# Minibinder variants against a UPAR/Ly6 domain-containing protein

Target sequence: MRAALGVLLFFLTLYQGEALRCHVCFSRQSDLCTPTKIQTCPAGQNACAAVRLCFIIVGSSFRGCMNMAVCQGYITAPGVFARCCSTDLCNRSSSFNLRTT

Starting binder sequence: NPVVELDLSSLSADELIETLVKIIEANADESVDRAKEKLGIPMEKETYKKLMIREFRSVLEIALA

Structure prediction before any mutation:
Amino acid sequence: MRAALGVLLFFLTLYQGEALRCHVCFSRQSDLCTPTKIQTCPAGQNACAAVRLCFIIVGSSFRGCMNMAVCQGYITAPGVFARCCSTDLCNRSSSFNLRTT
Amino acid sequence: NPVVELDLSSLSADELIETLVKIIEANADESVDRAKEKLGIPMEKETYKKLMIREFRSVLEIALA
């Protein structure tokens, strides 16, 4: 049991892969915040987000772990600028410029 | 003219989170409907809305801790 459990656990860590890690920050201004922490994402949070909330009366920004569908929903929201990615620590860049031409 | 001046600089972390969550909640139904329509998200609407709000709050709690 111990040897079989050890082999199974080893493969589970390999196949489930490394949990996604994302930069975390918050700012009371719409300029994108500078990362202050790293979080290992819990199950269901398969994206790193970087989000600018640019509302007329209030602005803020954050980075963190997020469900990819929720993150992409921020891309569609008025007054919100968001980028979503799914690789290790990928939400570090300050660039929100859409360079897809 | 619905210009509301918000002084976020004086809010505690908990007050800040609550204020921003209220703003997101006020727009949540429309935002969720738009996201599901444009992106074809298969997630049930109330599940998506709860997840959006919970994840936003969690990020702020972690960042501000």
């Amino acid at each position: 049991m111990r040897a079989a459990l050890g082999v199974l656990l080893f493969f589970l860590t390999l196949y489930q892969g490394e949990a996604l890690r994302c930069h975390v920050c918050f700012s009371r201004q719409s300029d994108l915040c500078t990362p202050t922490k790293i979080q290992t994402c819990p199950a269901g949070q398969n994206a790193c987000a970087a989000v600018r909330l640019c509302f007329i009366i209030v602005g803020s920004s954050f980075r963190g772990c997020m469900n990819m569908a929720v993150c992409q929903g921020y891309i569609t929201a008025p007054g919100v600028f968001a980028r979503c990615c799914s690789t290790d620590l990928c939400n570090r860049s300050s660039s929100f410029n859409l360079r897809t031409t | 003219n619905p210009v509301v001046e918000l002084d976020l600089s004086s809010l505690s972390a908990d007050e800040l989170i609550e204020t921003l969550v209220k703003i997101i909640e006020a727009n949540a139904d429309e935002s969720v409907d738009r996201a599901k329509e444009k992106l074809g998200i298969p997630m049930e609407k109330e599940t998506y809305k709860k997840l959006m709000i919970r994840e936003f709050r969690s990020v702020l709690e972690i960042a501000l801790a």

The target was a UPAR/Ly6 domain-containing protein from Percomorphaceae, possibly a single domain of it, and the starting design was a 65-residue minibinder with two helices. All structures and binding outcomes described here were computed, not measured.

The site spanned the target's strands and an adjoining helix. The strands presented hydrophobic F26, L53, F55, V58 and F62 to binder residues including L20, I23, F56 and V59. The target's helix presented A69, V70, Q72 and T76 to the middle of the binder chain, and the target's loop residue R28 lay near the beginning of binder helix 1.

## V4->A and A13->N

With V4->A and A13->N, the variant was predicted to bind better than the starting design. Position 4, in the binder's N-terminal loop, only grazed target I57 with either side chain. In helix 1, the longer, polar N13 just reached target R28, whereas alanine had no lasting contact. These faint contacts did not explain the gain. Both edits were kept, and the variant became the current lead.

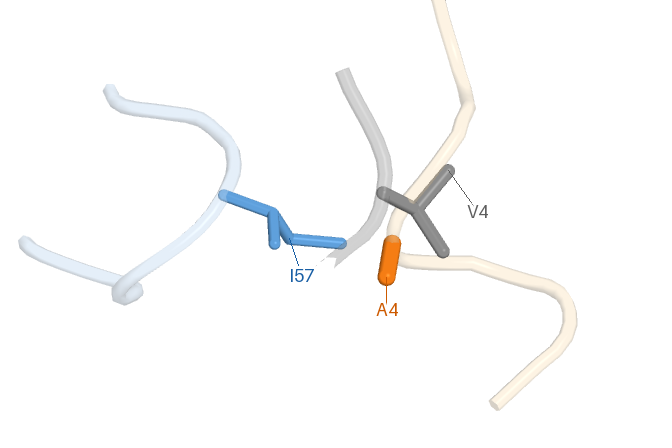
V4->A beside target I57, with the old side chain in gray, the new one in orange and target residues in blue. Here and below, any dashes link polar atoms that lie close in one sampled model; a bond that most other predictions lack is treated as absent in the text.

## E5->P and L6->V

Combining E5->P with L6->V left predicted binding about level with the current lead. In the binder's N-terminal loop, V6 formed a backbone-to-backbone hydrogen bond with target I57 and rested against V58, while P5 brushed I57. Neither original residue had a stable contact in this comparison, yet the additions brought no clear benefit, and the pair was set aside.

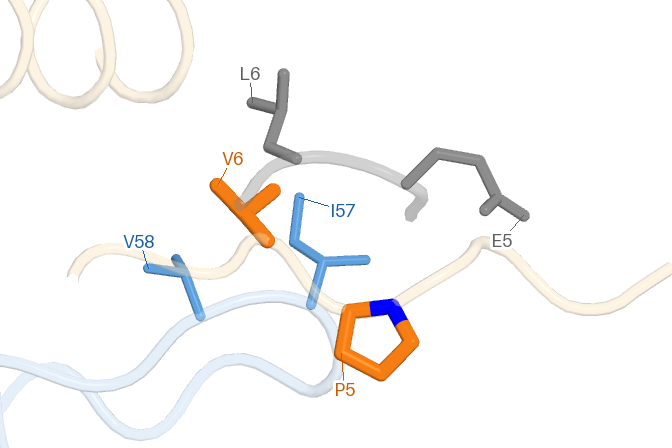
L6->V and E5->P with target I57 and V58.

## R34->A

The R34->A variant was expected to be a weaker binder than the current lead. From helix 1, the binder's R34 had lain against target T76 and P78, while alanine only skimmed T76. Arginine offers a long aliphatic stem as well as a charge, and that reach probably mattered at the end of the target's helix. R34 stayed.

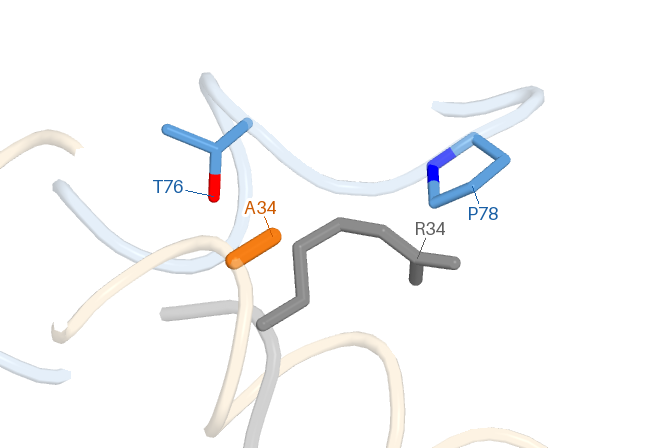
R34->A with target T76 and P78.

## S10->E and R34->A

Pairing S10->E with R34->A gave a variant predicted to bind worse than the current lead. Binder loop residue S10 had lightly touched target R28, but glutamate made no lasting contact despite its complementary charge. A34 again gave up most of the contact with target T76 and P78, which could account for the decline. Neither edit was kept.

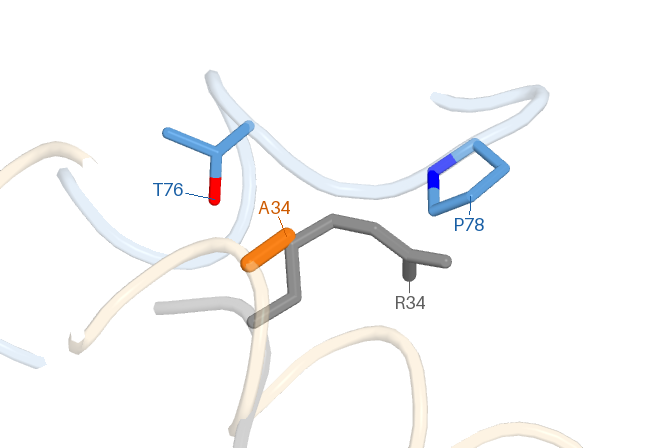
R34->A beside target residues T76 and P78.

## A4->I and S9->R

A4->I and S9->R together made little difference to predicted binding. In the binder's N-terminal loop, I4 lost the faint contact with target I57. Position 9 went from grazing target R28 to hydrogen bonding with it through the backbone, an interaction that does not require an arginine side chain. Elsewhere, binder I62 came away from target V24. The current lead was unchanged.

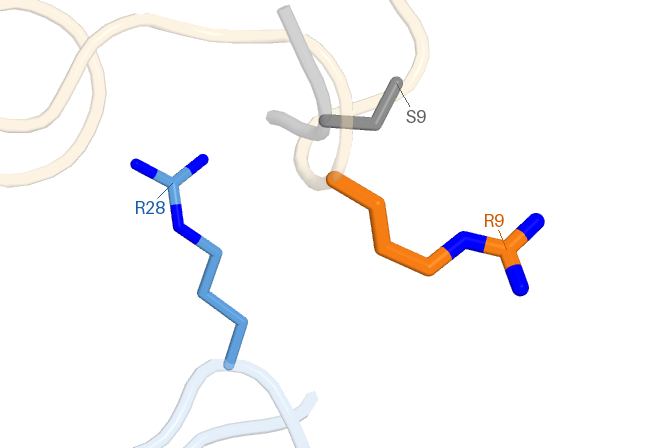
S9->R with target R28.

## I41->L and F56->V

The variant carrying I41->L and F56->V was predicted to bind far worse than the current lead. In the loop between the binder's helices, L41 lost the contact that isoleucine had made with target A69. In helix 2, F56 had sat against target L53 and F62, whereas valine met Y74 instead. A small branched side chain probably covered the hydrophobic strands less well than a ring, although the loss could not be divided between the edits. Both were dropped.

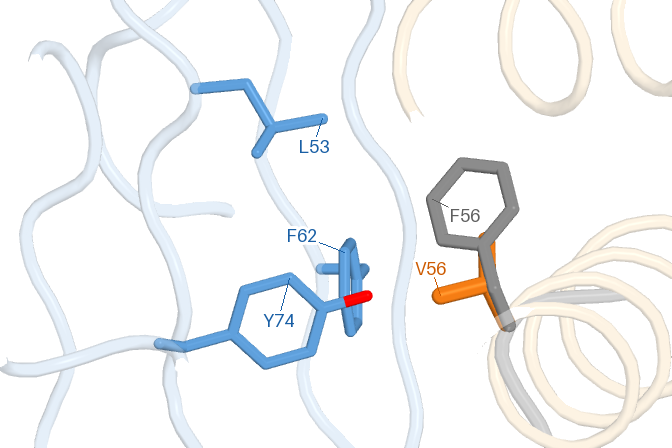
F56->V with target L53, F62 and Y74.

## L20->Q and A63->K

L20->Q with A63->K was expected to make a far weaker binder. In the current lead, L20 from helix 1 and A63 from helix 2 converged on target F26, and A63 also touched C25. The variant could not be placed reliably on the target, so its contacts were unknown. A polar amide and a long, charged lysine plausibly suited this hydrophobic patch poorly, but neither was tested alone. The current lead stood.

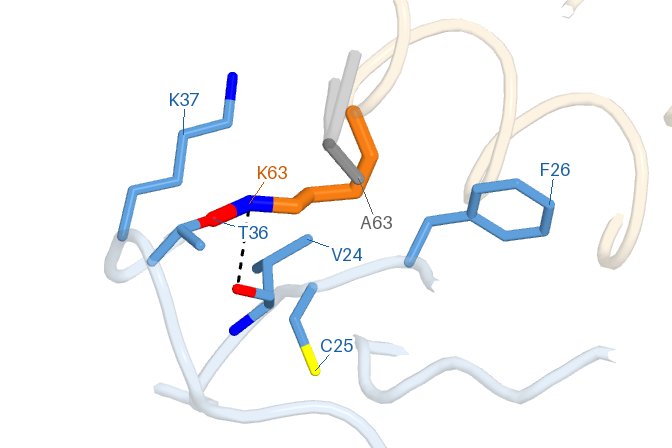
A63->K with target V24, C25, F26, T36 and K37.

## T47->S and E55->D

After T47->S and E55->D, both in helix 2, predicted binding was about the same. Binder position 47 had no persistent target contact in either form. Like glutamate, D55 lay against target M66 and hydrogen bonded to the backbone of N67. It lost packing against N67 but showed a hydrogen bond to target Q45, so the shorter acid appeared to be an adequate substitute. The edits were not carried forward.

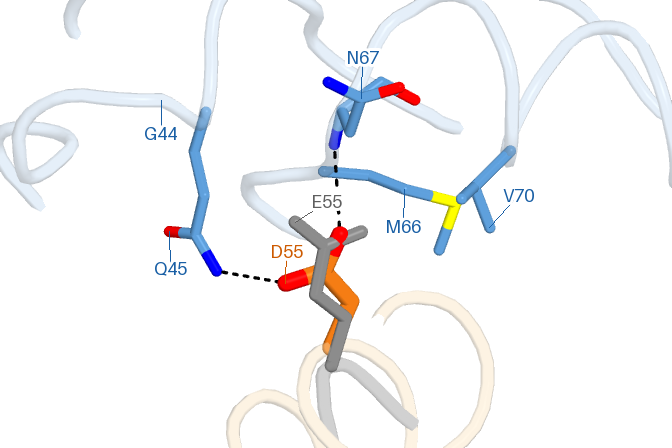
E55->D with target G44, Q45, M66, N67 and V70.

## Y48->F and F56->G

With Y48->F and F56->G in helix 2, the design was predicted to bind worse than the current lead. Lacking a hydroxyl, binder F48 lost the hydrogen bond to the backbone of target A69, and it lay against A69 and G73 instead of A69 and V70. Glycine left no side chain to cover target L53 and F62. Contacts also shifted elsewhere, with binder R34 leaving target P78, for example. Either edit could have contributed, and neither was kept.

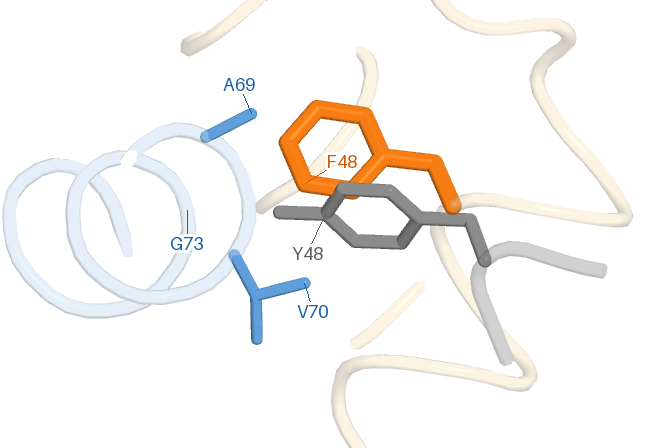
Y48->F with target A69, V70 and G73.

## S31->M

The single edit S31->M was expected to give a stronger binder. Serine at this helix 1 position had made no stable contact, while methionine reached target Y74 and A77. Its long, flexible, nonpolar side chain probably filled space that serine left open. Binder R34 also gained a hydrogen bond to the backbone of target T76, and binder I24 and M52 met target F55 and Y74, respectively, although binder L64 left target F26. This variant became the current lead.

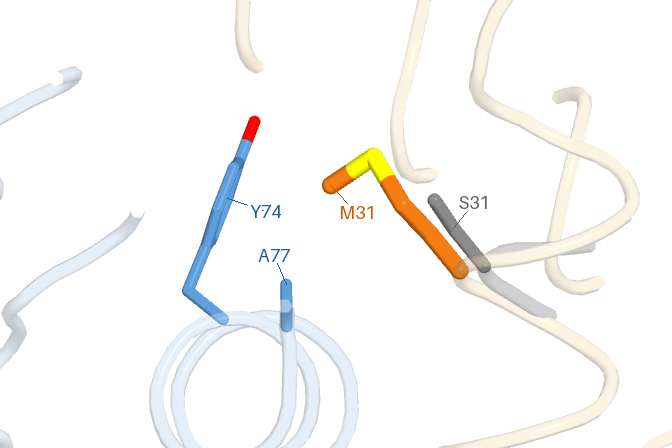
S31->M with target Y74 and A77.

## E5->P and L16->V

Adding E5->P and L16->V produced a variant predicted to bind better than the current lead. Binder loop position 5 still only brushed target I57, and V16 in helix 1 kept leucine's contacts with target F26 and R28. Binder L60 gained contact with target F62 and binder L64 with target F26, while binder M52 left target Y74. Proline may have stiffened the loop, or the smaller valine may have let the helices settle differently, but the contacts did not decide the matter. Both edits joined the current lead.

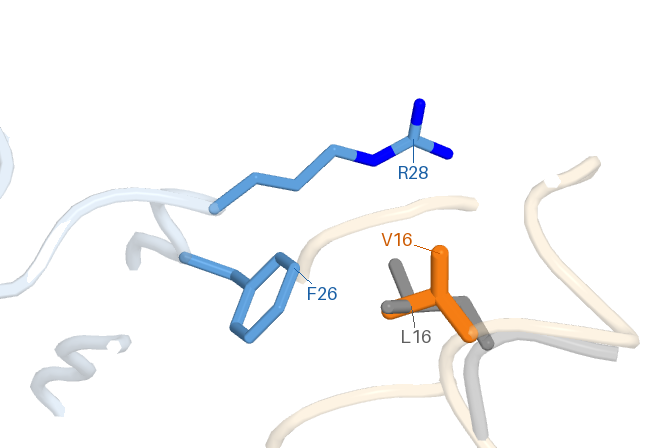
L16->V with target F26 and R28.

## K38->T and A65->Y

The K38->T and A65->Y variant was predicted to bind about as well as the current lead. Threonine preserved the contact between binder helix 1 and target T76. At the binder's C-terminus, Y65 only grazed target K37, with which A65 had formed a backbone hydrogen bond. The added ring apparently found no useful surface, and the edits were left out.

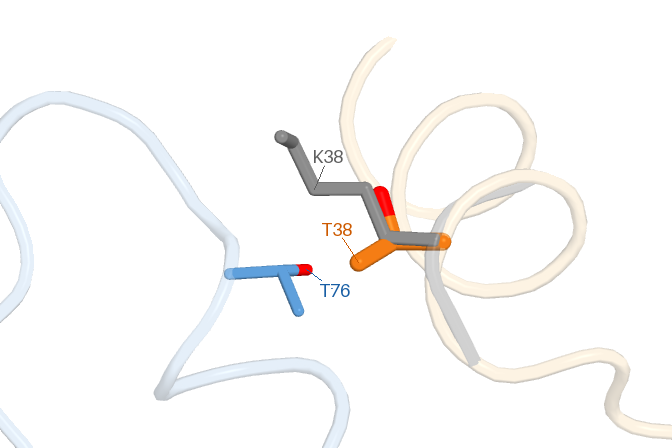
K38->T with target T76.

## L11->K and F56->Y

A weaker binder was expected from L11->K combined with F56->Y. Binder K11 lost the backbone hydrogen bond to target R28, and in the same loop L6 lost its bond to target I57 and L8 its contact with V58. Binder Y56 still covered target L53 and F62. The loosened loop or the cost of placing a hydroxyl in a hydrophobic patch could each explain the result. The current lead was retained.

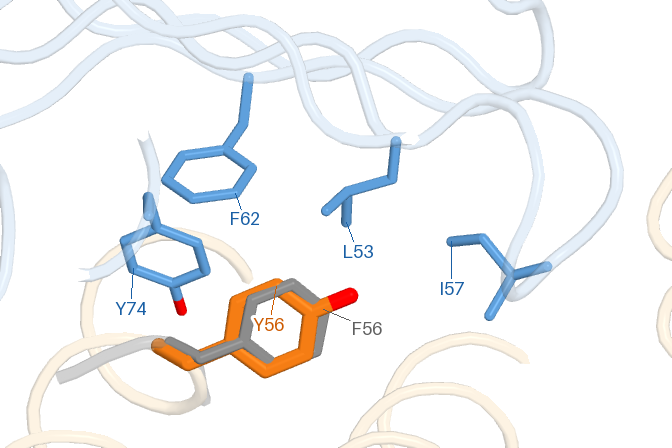
F56->Y with target L53, I57, F62 and Y74.

## F56->V

With F56->V alone, the design was predicted to bind worse than the current lead. Valine kept contact with target F62 but no longer reached L53, and neighboring binder E55 lost its hydrogen bond and packing with target Q45. This isolated a cost at position 56 and supported the inference that phenylalanine's ring helped by spanning both hydrophobic residues. F56 stayed.

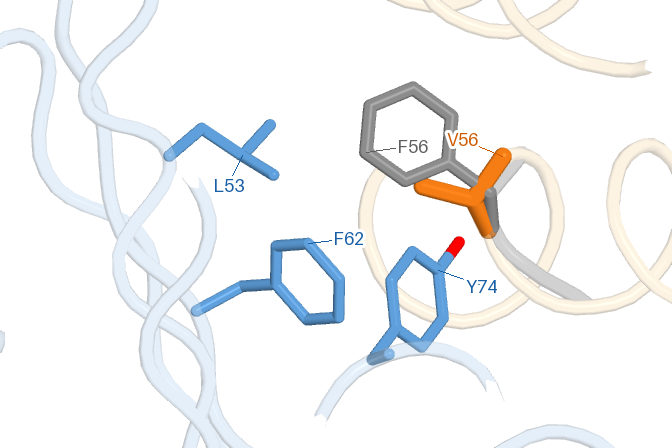
F56->V beside target residues L53, F62 and Y74.

## I23->H and M52->A

I23->H and M52->A yielded a variant expected to be a weaker binder. In helix 1, binder I23 had nestled against target F55, I57 and V58, while histidine retained only F55. In helix 2, A52 still touched target V70, as methionine had. The flatter, more polar histidine probably matched its nonpolar surroundings less well, though the lost bulk at position 52 may also have counted. Both edits were discarded.

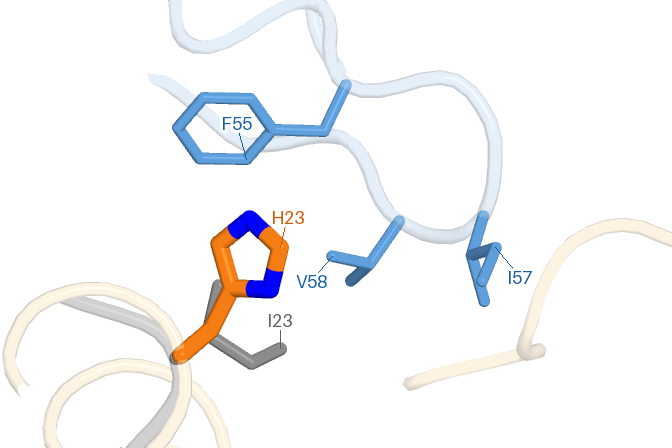
I23->H with target F55, I57 and V58.

## P5->E and A35->V

The variant with P5->E and A35->V was predicted to bind worse than the current lead. Restoring glutamate left the loop's faint contact with target I57 unchanged. In helix 1, binder A35 had skimmed target G73 and T76, whereas valine pressed against G73, and binder P42 replaced I41 against target A69. Crowding at the target's helix or a more flexible N-terminal loop might have been responsible. Neither edit was adopted.

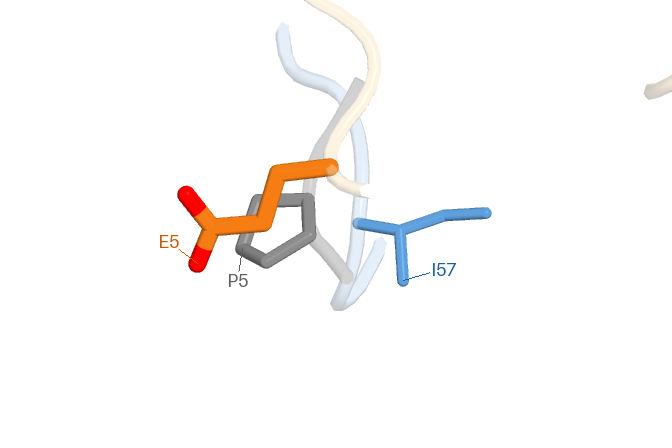
P5->E with target I57.

## N13->A

The reversion N13->A left predicted binding essentially unchanged. In the current lead, binder N13 hydrogen bonded to target R28, which alanine only grazed. That bond therefore seemed to add little in this background, a reason not to credit asparagine alone for the earlier gain from V4->A with A13->N. The current lead kept N13.

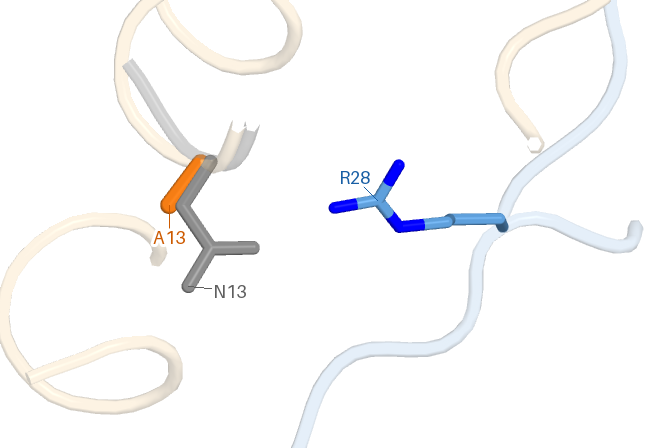
N13->A with target R28.

## L11->W and M43->Q

With L11->W and M43->Q, the design was expected to be neither a stronger nor a weaker binder. Binder W11 preserved leucine's backbone hydrogen bond to target R28, suggesting that the loop had room for a bulky ring. Between the binder's helices, Q43 lost methionine's marginal contact with target N67, and I41 left target A69, with no evident net cost. The current lead stayed as it was.

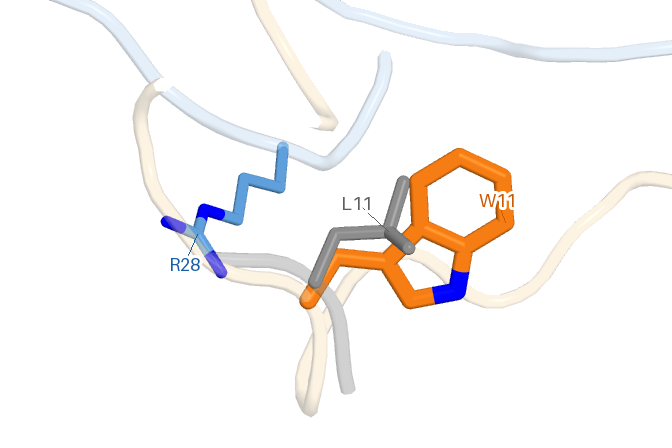
L11->W with target R28.

## V4->A, E5->P, A13->N, L16->V and S31->M

The best variant overall carried these five edits and was predicted to bind far better than the starting design, with a confidently modelled interface.

Final binder sequence: NPVAPLDLSSLSNDEVIETLVKIIEANADEMVDRAKEKLGIPMEKETYKKLMIREFRSVLEIALA

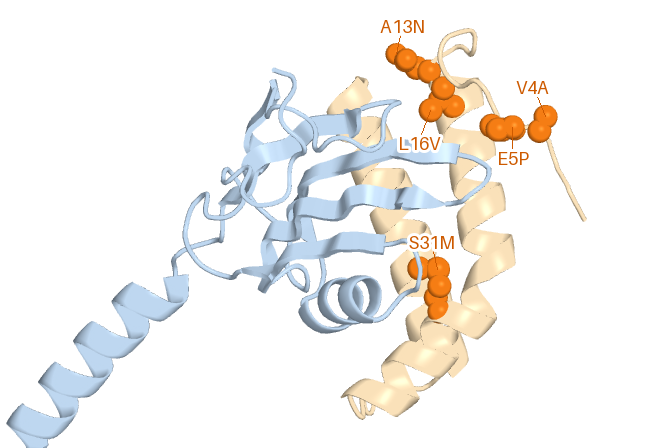
The whole final complex, with the target in pale blue, the binder in pale orange and side chains that differ from the start as orange spheres.

## What the target wanted from a binder

The predictions favored hydrophobic coverage of the target's strands and long side chains reaching the end of its helix. Single edits gave the clearest evidence: phenylalanine at binder position 56 against target L53 and F62, methionine at 31 against target Y74 and A77, and arginine at 34 along target T76 and P78.

Paired edits gave less certain support for nonpolar binder L20 and small A63 at target F26, aliphatic binder I23 at target F55, I57 and V58, and binder Y48 bonded to the backbone of target A69. Binder P5 and V16 were favored together, while positions 13, 38, 55 and 65 tolerated the substitutions tried.

The predictions argued against shortening the side chains at binder positions 31, 34 and 56. More tentatively, they disfavored polar or charged residues at 20, 23 and 63, lysine at 11, tyrosine at 56 and extra bulk at 35.